The target is a KTSC domain-containing protein from Bradyrhizobium, possibly just one domain of it. Its site lies mainly on beta strands, where a nanobody binds in the starting model. All structures here are modeled, so every effect on binding is a prediction.

Target sequence: MSHAQMSQAYVIEVSDRTAGIVVSDNRGFCFFSSDRAFDGLDGGYFGSARAAERAVRALLQQRRPAS

Starting nanobody: EVQLVESGGGLVQPGGSLRLSCAASGRISGIPSMAWFRQAPGQEREFVAGIYFERNIDLYADSVRGRFTNSRDNSKNTLYLQMNSLRAEDTAVYYCAASRRTSIKHMIRPGDYDYWGQGTLVTVSS

Predicted complex (target, then binder):
Amino acid sequence: MSHAQMSQAYVIEVSDRTAGIVVSDNRGFCFFSSDRAFDGLDGGYFGSARAAERAVRALLQQRRPAS
Amino acid sequence: EVQLVESGGGLVQPGGSLRLSCAASGRISGIPSMAWFRQAPGQEREFVAGIYFERNIDLYADSVRGRFTNSRDNSKNTLYLQMNSLRAEDTAVYYCAASRRTSIKHMIRPGDYDYWGQGTLVTVSS
Repeated sequence: MSHAQMSQAYVIEVSDRTAGIVVSDNRGFCFFSSDRAFDGLDGGYFGSARAAERAVRALLQQRRPAS
Repeated sequence: EVQLVESGGGLVQPGGSLRLSCAASGRISGIPSMAWFRQAPGQEREFVAGIYFERNIDLYADSVRGRFTNSRDNSKNTLYLQMNSLRAEDTAVYYCAASRRTSIKHMIRPGDYDYWGQGTLVTVSS
């Protein structure tokens, strides 16, 4: 198959904060955390980059700034 | 020992285009990834675009996806960044960087890069 390199990768950014990277494979989009705040999602699979972005945004909103 | 030399920066009007080059030399065999970062005055360096060589994966910051494109010339060990539809917000010093880290998760943080070029200035102004 001449299109065997079907891997897509996206930087996941929310609120101007870079959270990590998603990389597609045969099972979906795997999230790689690049910021400790999002390590809880590291290695998780999502149906799309947008789904991963939503999960990251939800986690960020749980971490309200004290000041 | 890896040496990186950027070129191609300059002054361009909004909506214009530039192509940056990063010539790599030295012990570059097996380098897992290379990337472009940029830094505007008073800002931290931020990831722009990169290539993870093992799996031939191109990666772009959300702010440049669709406007900037990585490419490479393996015969010259040169990485290119084609920058189209430039905006004032793209004004920065652009740096080429290379990492010996093997996991893709290390591609977007400046602190995970071992080798840096000296930078090339891109100014987008009317």

Numbering is sequential along each chain, and substitutions are always in the nanobody. The starting design is the first running best.

What happens with Leu59 to Tyr, Lys105 to Asn and Ile108 to Gly? Leu59, in CDR2, rests on target Ala9, Tyr10, Val11 and Ile21. In CDR3, Lys105 touches target Phe32 and makes a backbone hydrogen bond with Ser34, while Ile108 covers target Val11, Thr18, Gly20, Ile21 and Ser34. The design ranks far worse, with no reliable pose. Glycine probably leaves a hydrophobic patch uncovered.

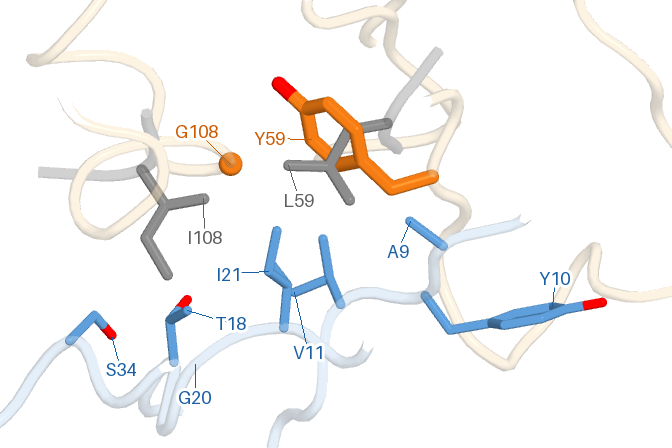
Leu59 to Tyr and Ile108 to Gly near target Val11 and Ile21, with old side chains gray, new ones orange and target residues blue. Dashes in these pictures mark polar contacts in a single prediction; the text counts only contacts that most of the models share.

How do Arg55 to Leu, Ile57 to Tyr and Ile104 to Tyr fare? In CDR2, Arg55 hydrogen-bonds to target Ser7, which Ile57 also touches; CDR3's Ile104 meets target Ile21, Val23 and Phe32. Computed binding drops sharply, and placement is uncertain. Leucine cannot make arginine's hydrogen bond, and the rings may crowd the interface.

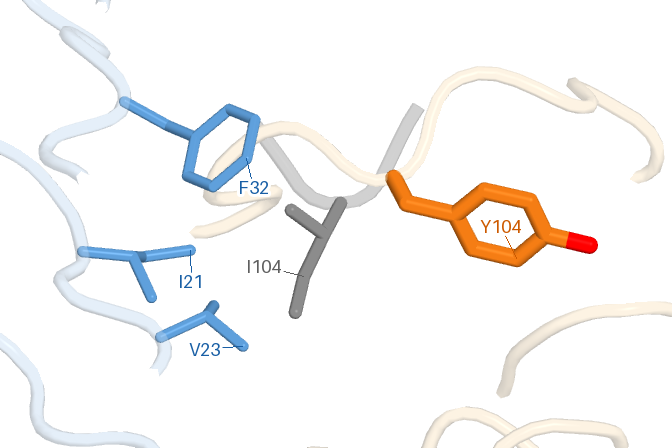
Ile104 to Tyr, overlaid on the earlier pose, near target Ile21, Val23 and Phe32.

What about Leu59 to Trp, Lys105 to Tyr and Ile108 to Leu? The old residues span target Val11, Ile21 and Phe32. The calculation strongly disfavors this design and finds no dependable pose. Hydrophobic bulk alone seems insufficient.

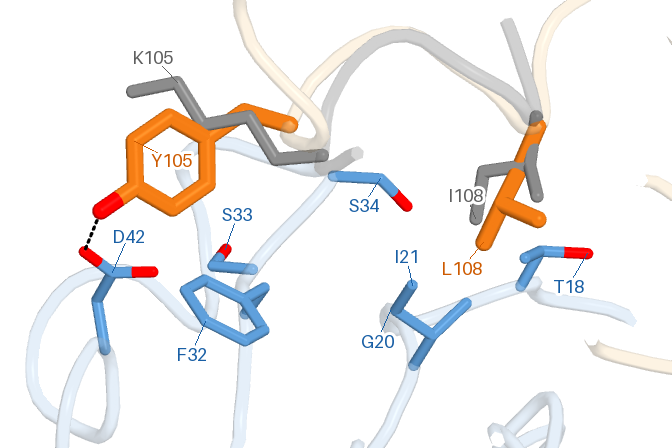
Ile108 to Leu and Lys105 to Tyr near target Ile21, Phe32 and Ser34.

Consider Arg55 to Leu, Ile57 to Met and Leu59 to Ile, at CDR2's contacts with target Ser7 and Ala9 to Val11: what follows? The design ranks worse, and its pose is unresolved. The lost hydrogen bond or altered side-chain shapes could be responsible.

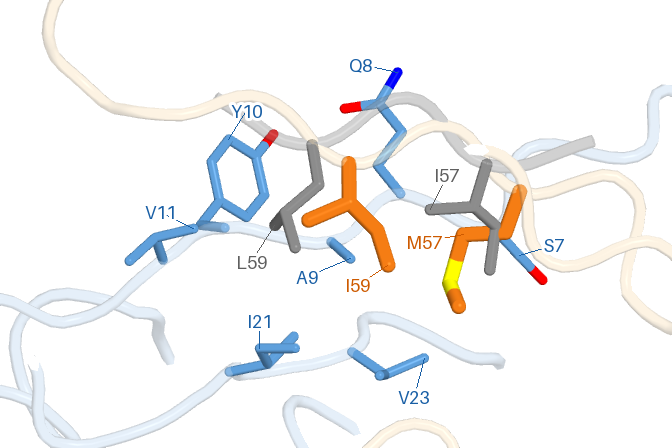
Leu59 to Ile and Ile57 to Met near target Ser7, Val11 and Ile21.

Ile57 touches target Ser7, while Leu59 and Ile108 share target Val11 and Ile21. What do Ile57 to Asn, Leu59 to Asp and Ile108 to Leu do? Predicted affinity falls steeply, with no trustworthy pose. Burying aspartate against nonpolar residues is probably costly.

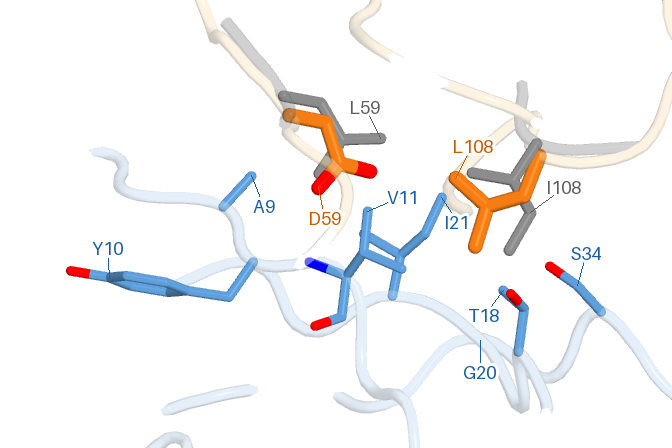
Ile108 to Leu and Leu59 to Asp, overlaid on the earlier pose, near target Val11 and Ile21.

What comes of Ile57 to Ala, Asp58 to Ser and Leu59 to Gly? Asp58 only grazes target Ala9; its neighbors reach target Ser7 and Val11. The design ranks far worse and cannot be placed reliably. Trimming those neighbors likely removes useful packing.

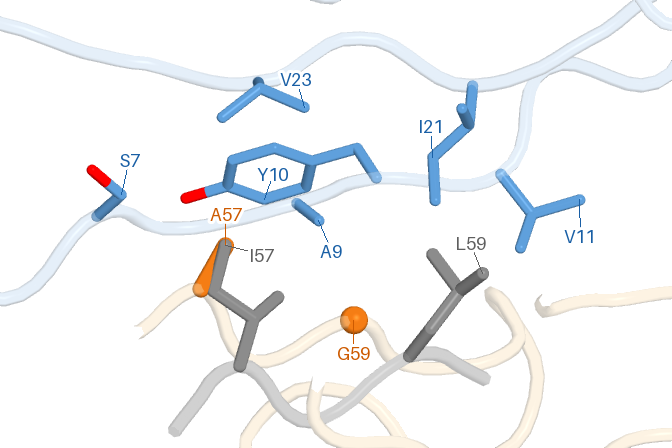
Leu59 to Gly and Ile57 to Ala near target Ser7, Val11 and Ile21.

Leu59, Ile104 and Ile108 all touch target Ile21. How do Leu59 to Asp, Ile104 to Pro and Ile108 to Leu compare? Computed binding goes far down, leaving no clear pose. Aspartate again faces nonpolar surface, and proline may distort CDR3.

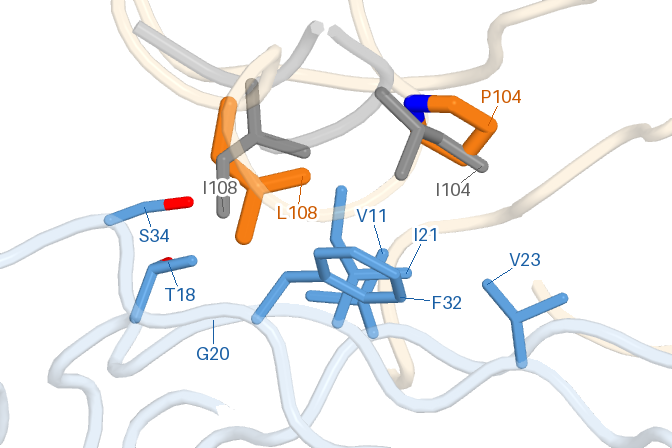
Ile108 to Leu and Ile104 to Pro, overlaid on the earlier pose, near target Ile21 and Phe32.

What about Arg55 to Phe, Asp58 to Glu and Ile108 to Glu, at contacts with target Ser7, Ala9 and Ile21, respectively? The design is heavily disfavored by the calculation, its placement doubtful. A charge at 108 probably suits the hydrophobic patch poorly.

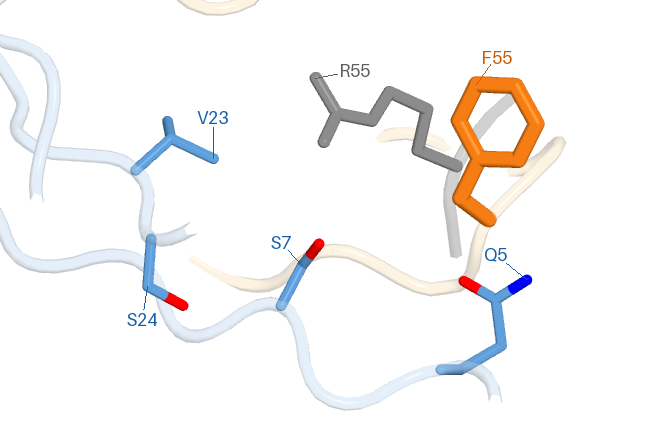
Arg55 to Phe, overlaid on the earlier pose, near target Ser7 and Val23.

Where do Arg55 to Phe, Leu59 to Ser and Ile108 to Val lead? The originals bond to target Ser7 or cover target Val11 and Ile21. Predicted affinity falls sharply, and no pose is convincing. Shorter side chains may leave gaps.

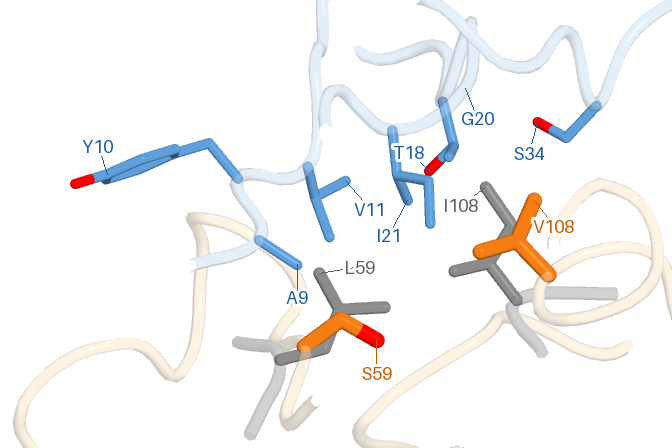
Ile108 to Val and Leu59 to Ser near target Val11 and Ile21.

What of Arg55 to Asp and Ile57 to Tyr, both at target Ser7, with Ile108 to Leu over target Ile21? The design ranks far worse, with no settled pose. Leucine at 108 recurs in losing designs, but never alone, so its share is unknown.

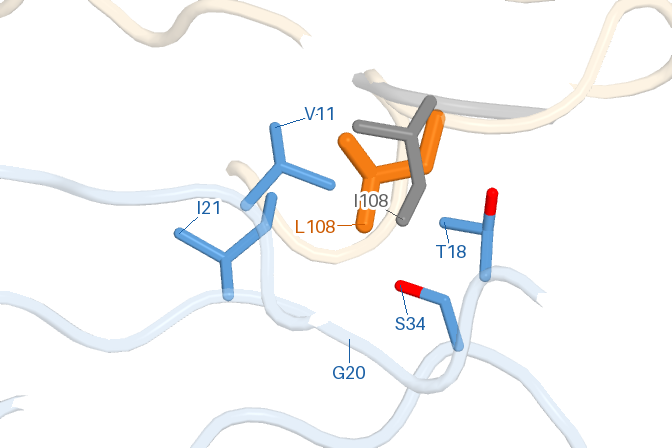
Ile108 to Leu, overlaid on the earlier pose, near target Val11 and Ile21.

Arg101, His106 and Tyr113, in CDR3, make no lasting target contact. What follows from Arg101 to Ser, His106 to Asp and Tyr113 to Met? Computed binding goes down, and the pose becomes uncertain. Contacts do not explain this.

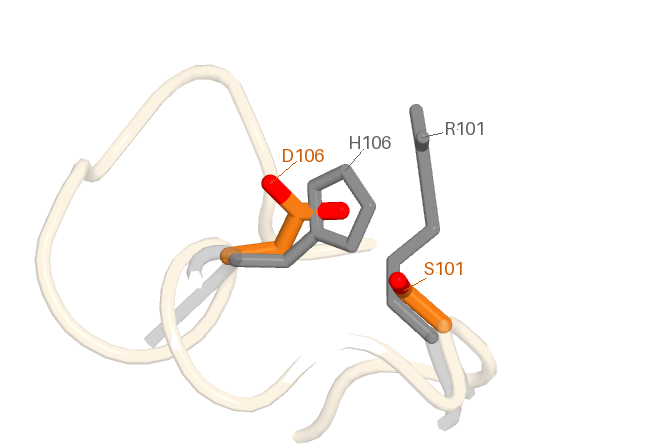
Arg101 to Ser and His106 to Asp, with no target residue close enough to draw.

How do Leu59 to Trp, Ile104 to Trp and Ile108 to Tyr fare, replacing side chains gathered around target Ile21? The calculation strongly disfavors them and yields no credible pose. The large rings probably crowd one another.

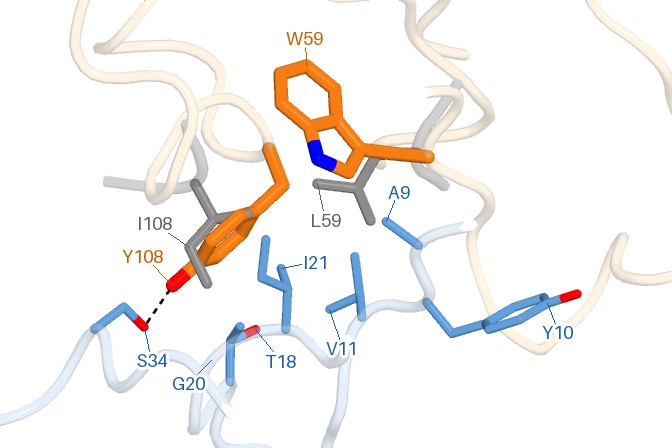
Ile108 to Tyr and Leu59 to Trp near target Val11 and Ile21.

What happens with Tyr52 to Leu, Glu54 to Asp and Lys105 to Leu? The CDR2 pair has no steady target contact, while Lys105 meets target Phe32 and Ser34. Predicted affinity rises sharply, making this the running best. The pose shifts: Leu105 lies against target Ile21, and Asn56 touches target Met6 and pairs backbones with Ser7. Ile57 moves from target Ser7 to Val23, Ile104 leaves target Phe32, and Ile108 leaves target Thr18. Leucine plausibly suits this nonpolar surface better than lysine, though the CDR2 substitutions may contribute.

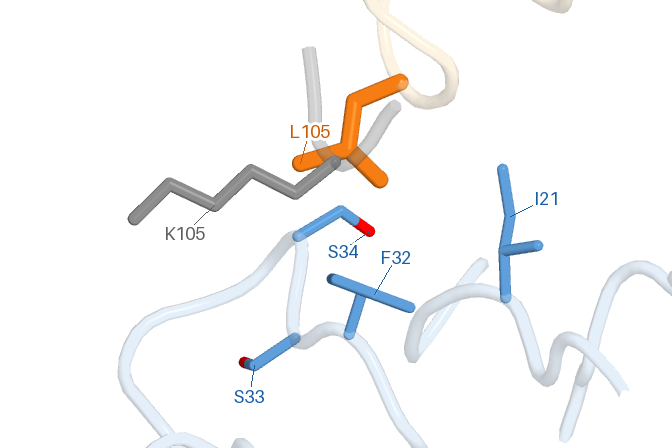
Lys105 to Leu near target Ile21, Phe32 and Ser34.

On this background, what do Asp58 to Glu, Leu59 to Ile and Ile108 to Tyr do? Asp58 now touches target Met6 and pairs backbones with Ser7 and Ala9. Leu59 keeps its original contacts, and Ile108 touches target Ile21. The design ranks worse. Glu58 preserves the contacts, and Tyr108 adds target Thr18 and a hydrogen bond to Ser34, but Ile59 retains only target Ala9. Isoleucine's earlier branching may cost more packing than tyrosine adds.

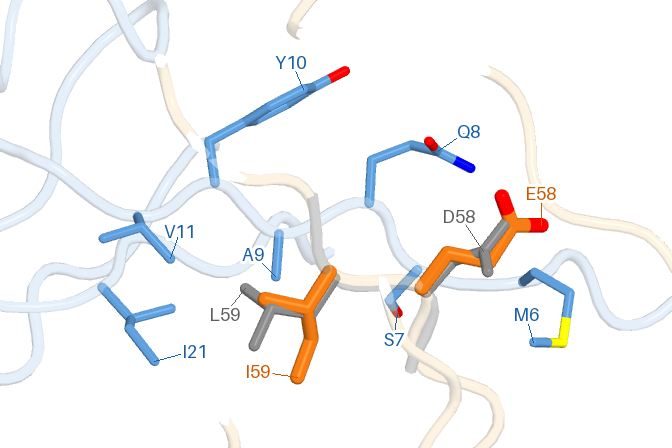
Asp58 to Glu and Leu59 to Ile near target Met6, Ala9 and Val11.

What about Asp58 to Asn, Ser103 to Leu and Leu105 to Lys? Asp58 pairs with the target strand, Ser103 has no steady contact, and Leu105 touches target Ile21. Computed binding goes far down. Asn58 keeps the pairing, Leu103 stays clear and Ile104 regains target Phe32, but Lys105 holds no contact. This supports a role for Leu105 without isolating it.

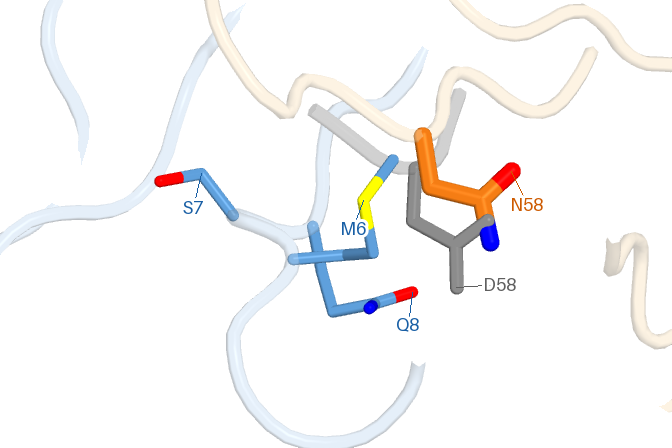
Asp58 to Asn near target Met6, Ser7 and Gln8.

How do Pro32 to Ala, Ile57 to Thr and Asp58 to Asn compare? Pro32, in CDR1, has no steady contact; Ile57 touches target Val23, and Asp58 pairs with the target strand. Predicted affinity falls. Ala32 stays clear and the pairing survives, but Thr57 trades target Val23 for Ser7, perhaps giving up useful hydrophobic contact.

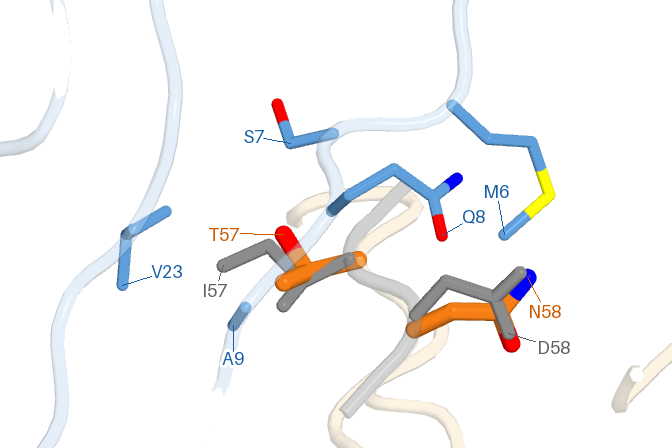
Asp58 to Asn and Ile57 to Thr near target Met6, Ser7 and Val23.

What comes of Asp58 to Arg, Leu59 to Phe and Leu105 to Gln? Asp58 lies against target Met6, and both leucines touch target Ile21. The design ranks far worse, without a reliable pose. A rigid ring and a polar amide probably fit the leucines' places poorly.

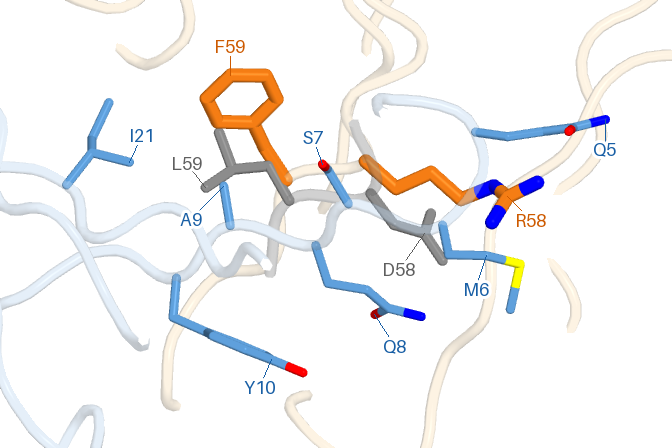
Asp58 to Arg and Leu59 to Phe near target Met6, Ala9 and Ile21.

What follows from Ile28 to Thr, Met34 to Leu and Asp58 to Ser? The CDR1 pair has no steady contact, while Asp58 meets target Met6, Ser7 and Ala9. The calculation favors this design, which becomes the running best. Ser58 keeps those contacts, Ile51 gains target Met6, and the CDR1 pair stays clear. A small, neutral residue may sit more easily beside methionine, although serine is not tested alone and earlier accompanied the loss of Ile57 and Leu59 in a losing design.

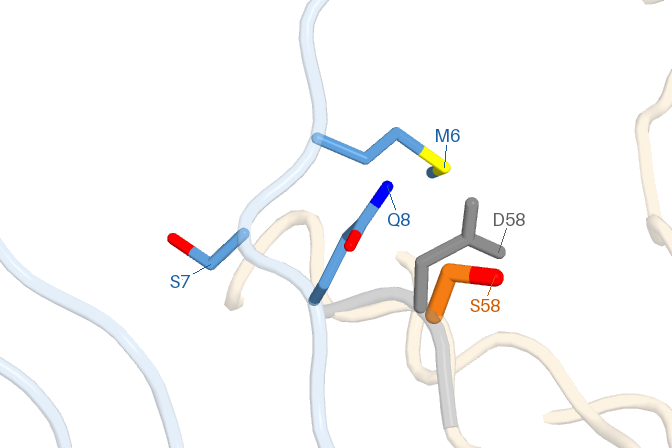
Asp58 to Ser near target Met6, Ser7 and Gln8.

What do His106 to Asp, Gly111 to Ala and Tyr113 to Phe do, at CDR3 positions without lasting target contact? Computed binding is about unchanged, and the running best stays. The new residues also remain clear of the target, which may explain the tolerance.

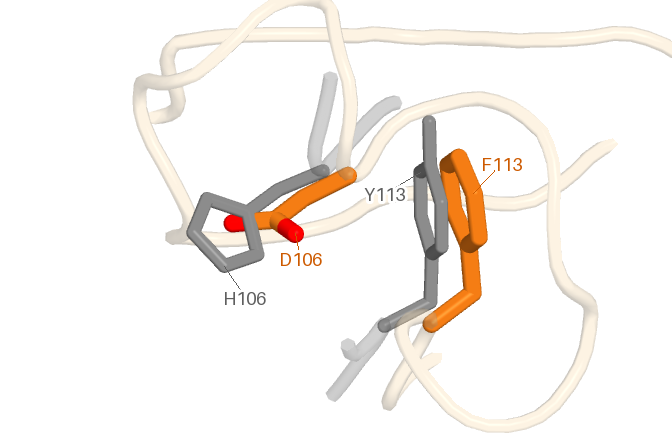
His106 to Asp and Tyr113 to Phe, with no target residue close enough to draw.

The overall best carries Ile28 to Thr, Met34 to Leu, Tyr52 to Leu, Glu54 to Asp, Asp58 to Ser and Lys105 to Leu. It ranks far better than the start, with moderate confidence in its predicted interface.

Final nanobody: EVQLVESGGGLVQPGGSLRLSCAASGRTSGIPSLAWFRQAPGQEREFVAGILFDRNISLYADSVRGRFTNSRDNSKNTLYLQMNSLRAEDTAVYYCAASRRTSILHMIRPGDYDYWGQGTLVTVSS

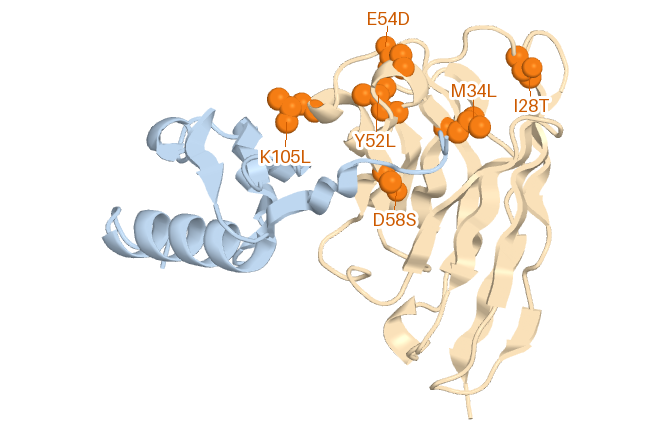
The final complex, target pale blue and nanobody pale orange, with substituted side chains as orange spheres.

The predictions favor a binder that pairs backbones with the target strand, through Asn56, Ser58 and Tyr60 against target Ser7, Ala9 and Val11. Position 58 keeps this pairing with several side chains, and the best design has a small, neutral one beside target Met6. They also favor medium-sized aliphatic residues over the nonpolar face: Ile57 on target Val23, Leu59 across target Ala9 to Val11 and Ile21, Leu105 on target Ile21, Phe32 and Ser34, and Ile104 and Ile108 on target Ile21.

With the caveat that substitutions always came in groups, the predictions argue against replacing Leu59, even with isoleucine, and against charged, polar, tiny or aromatic residues at these aliphatic positions.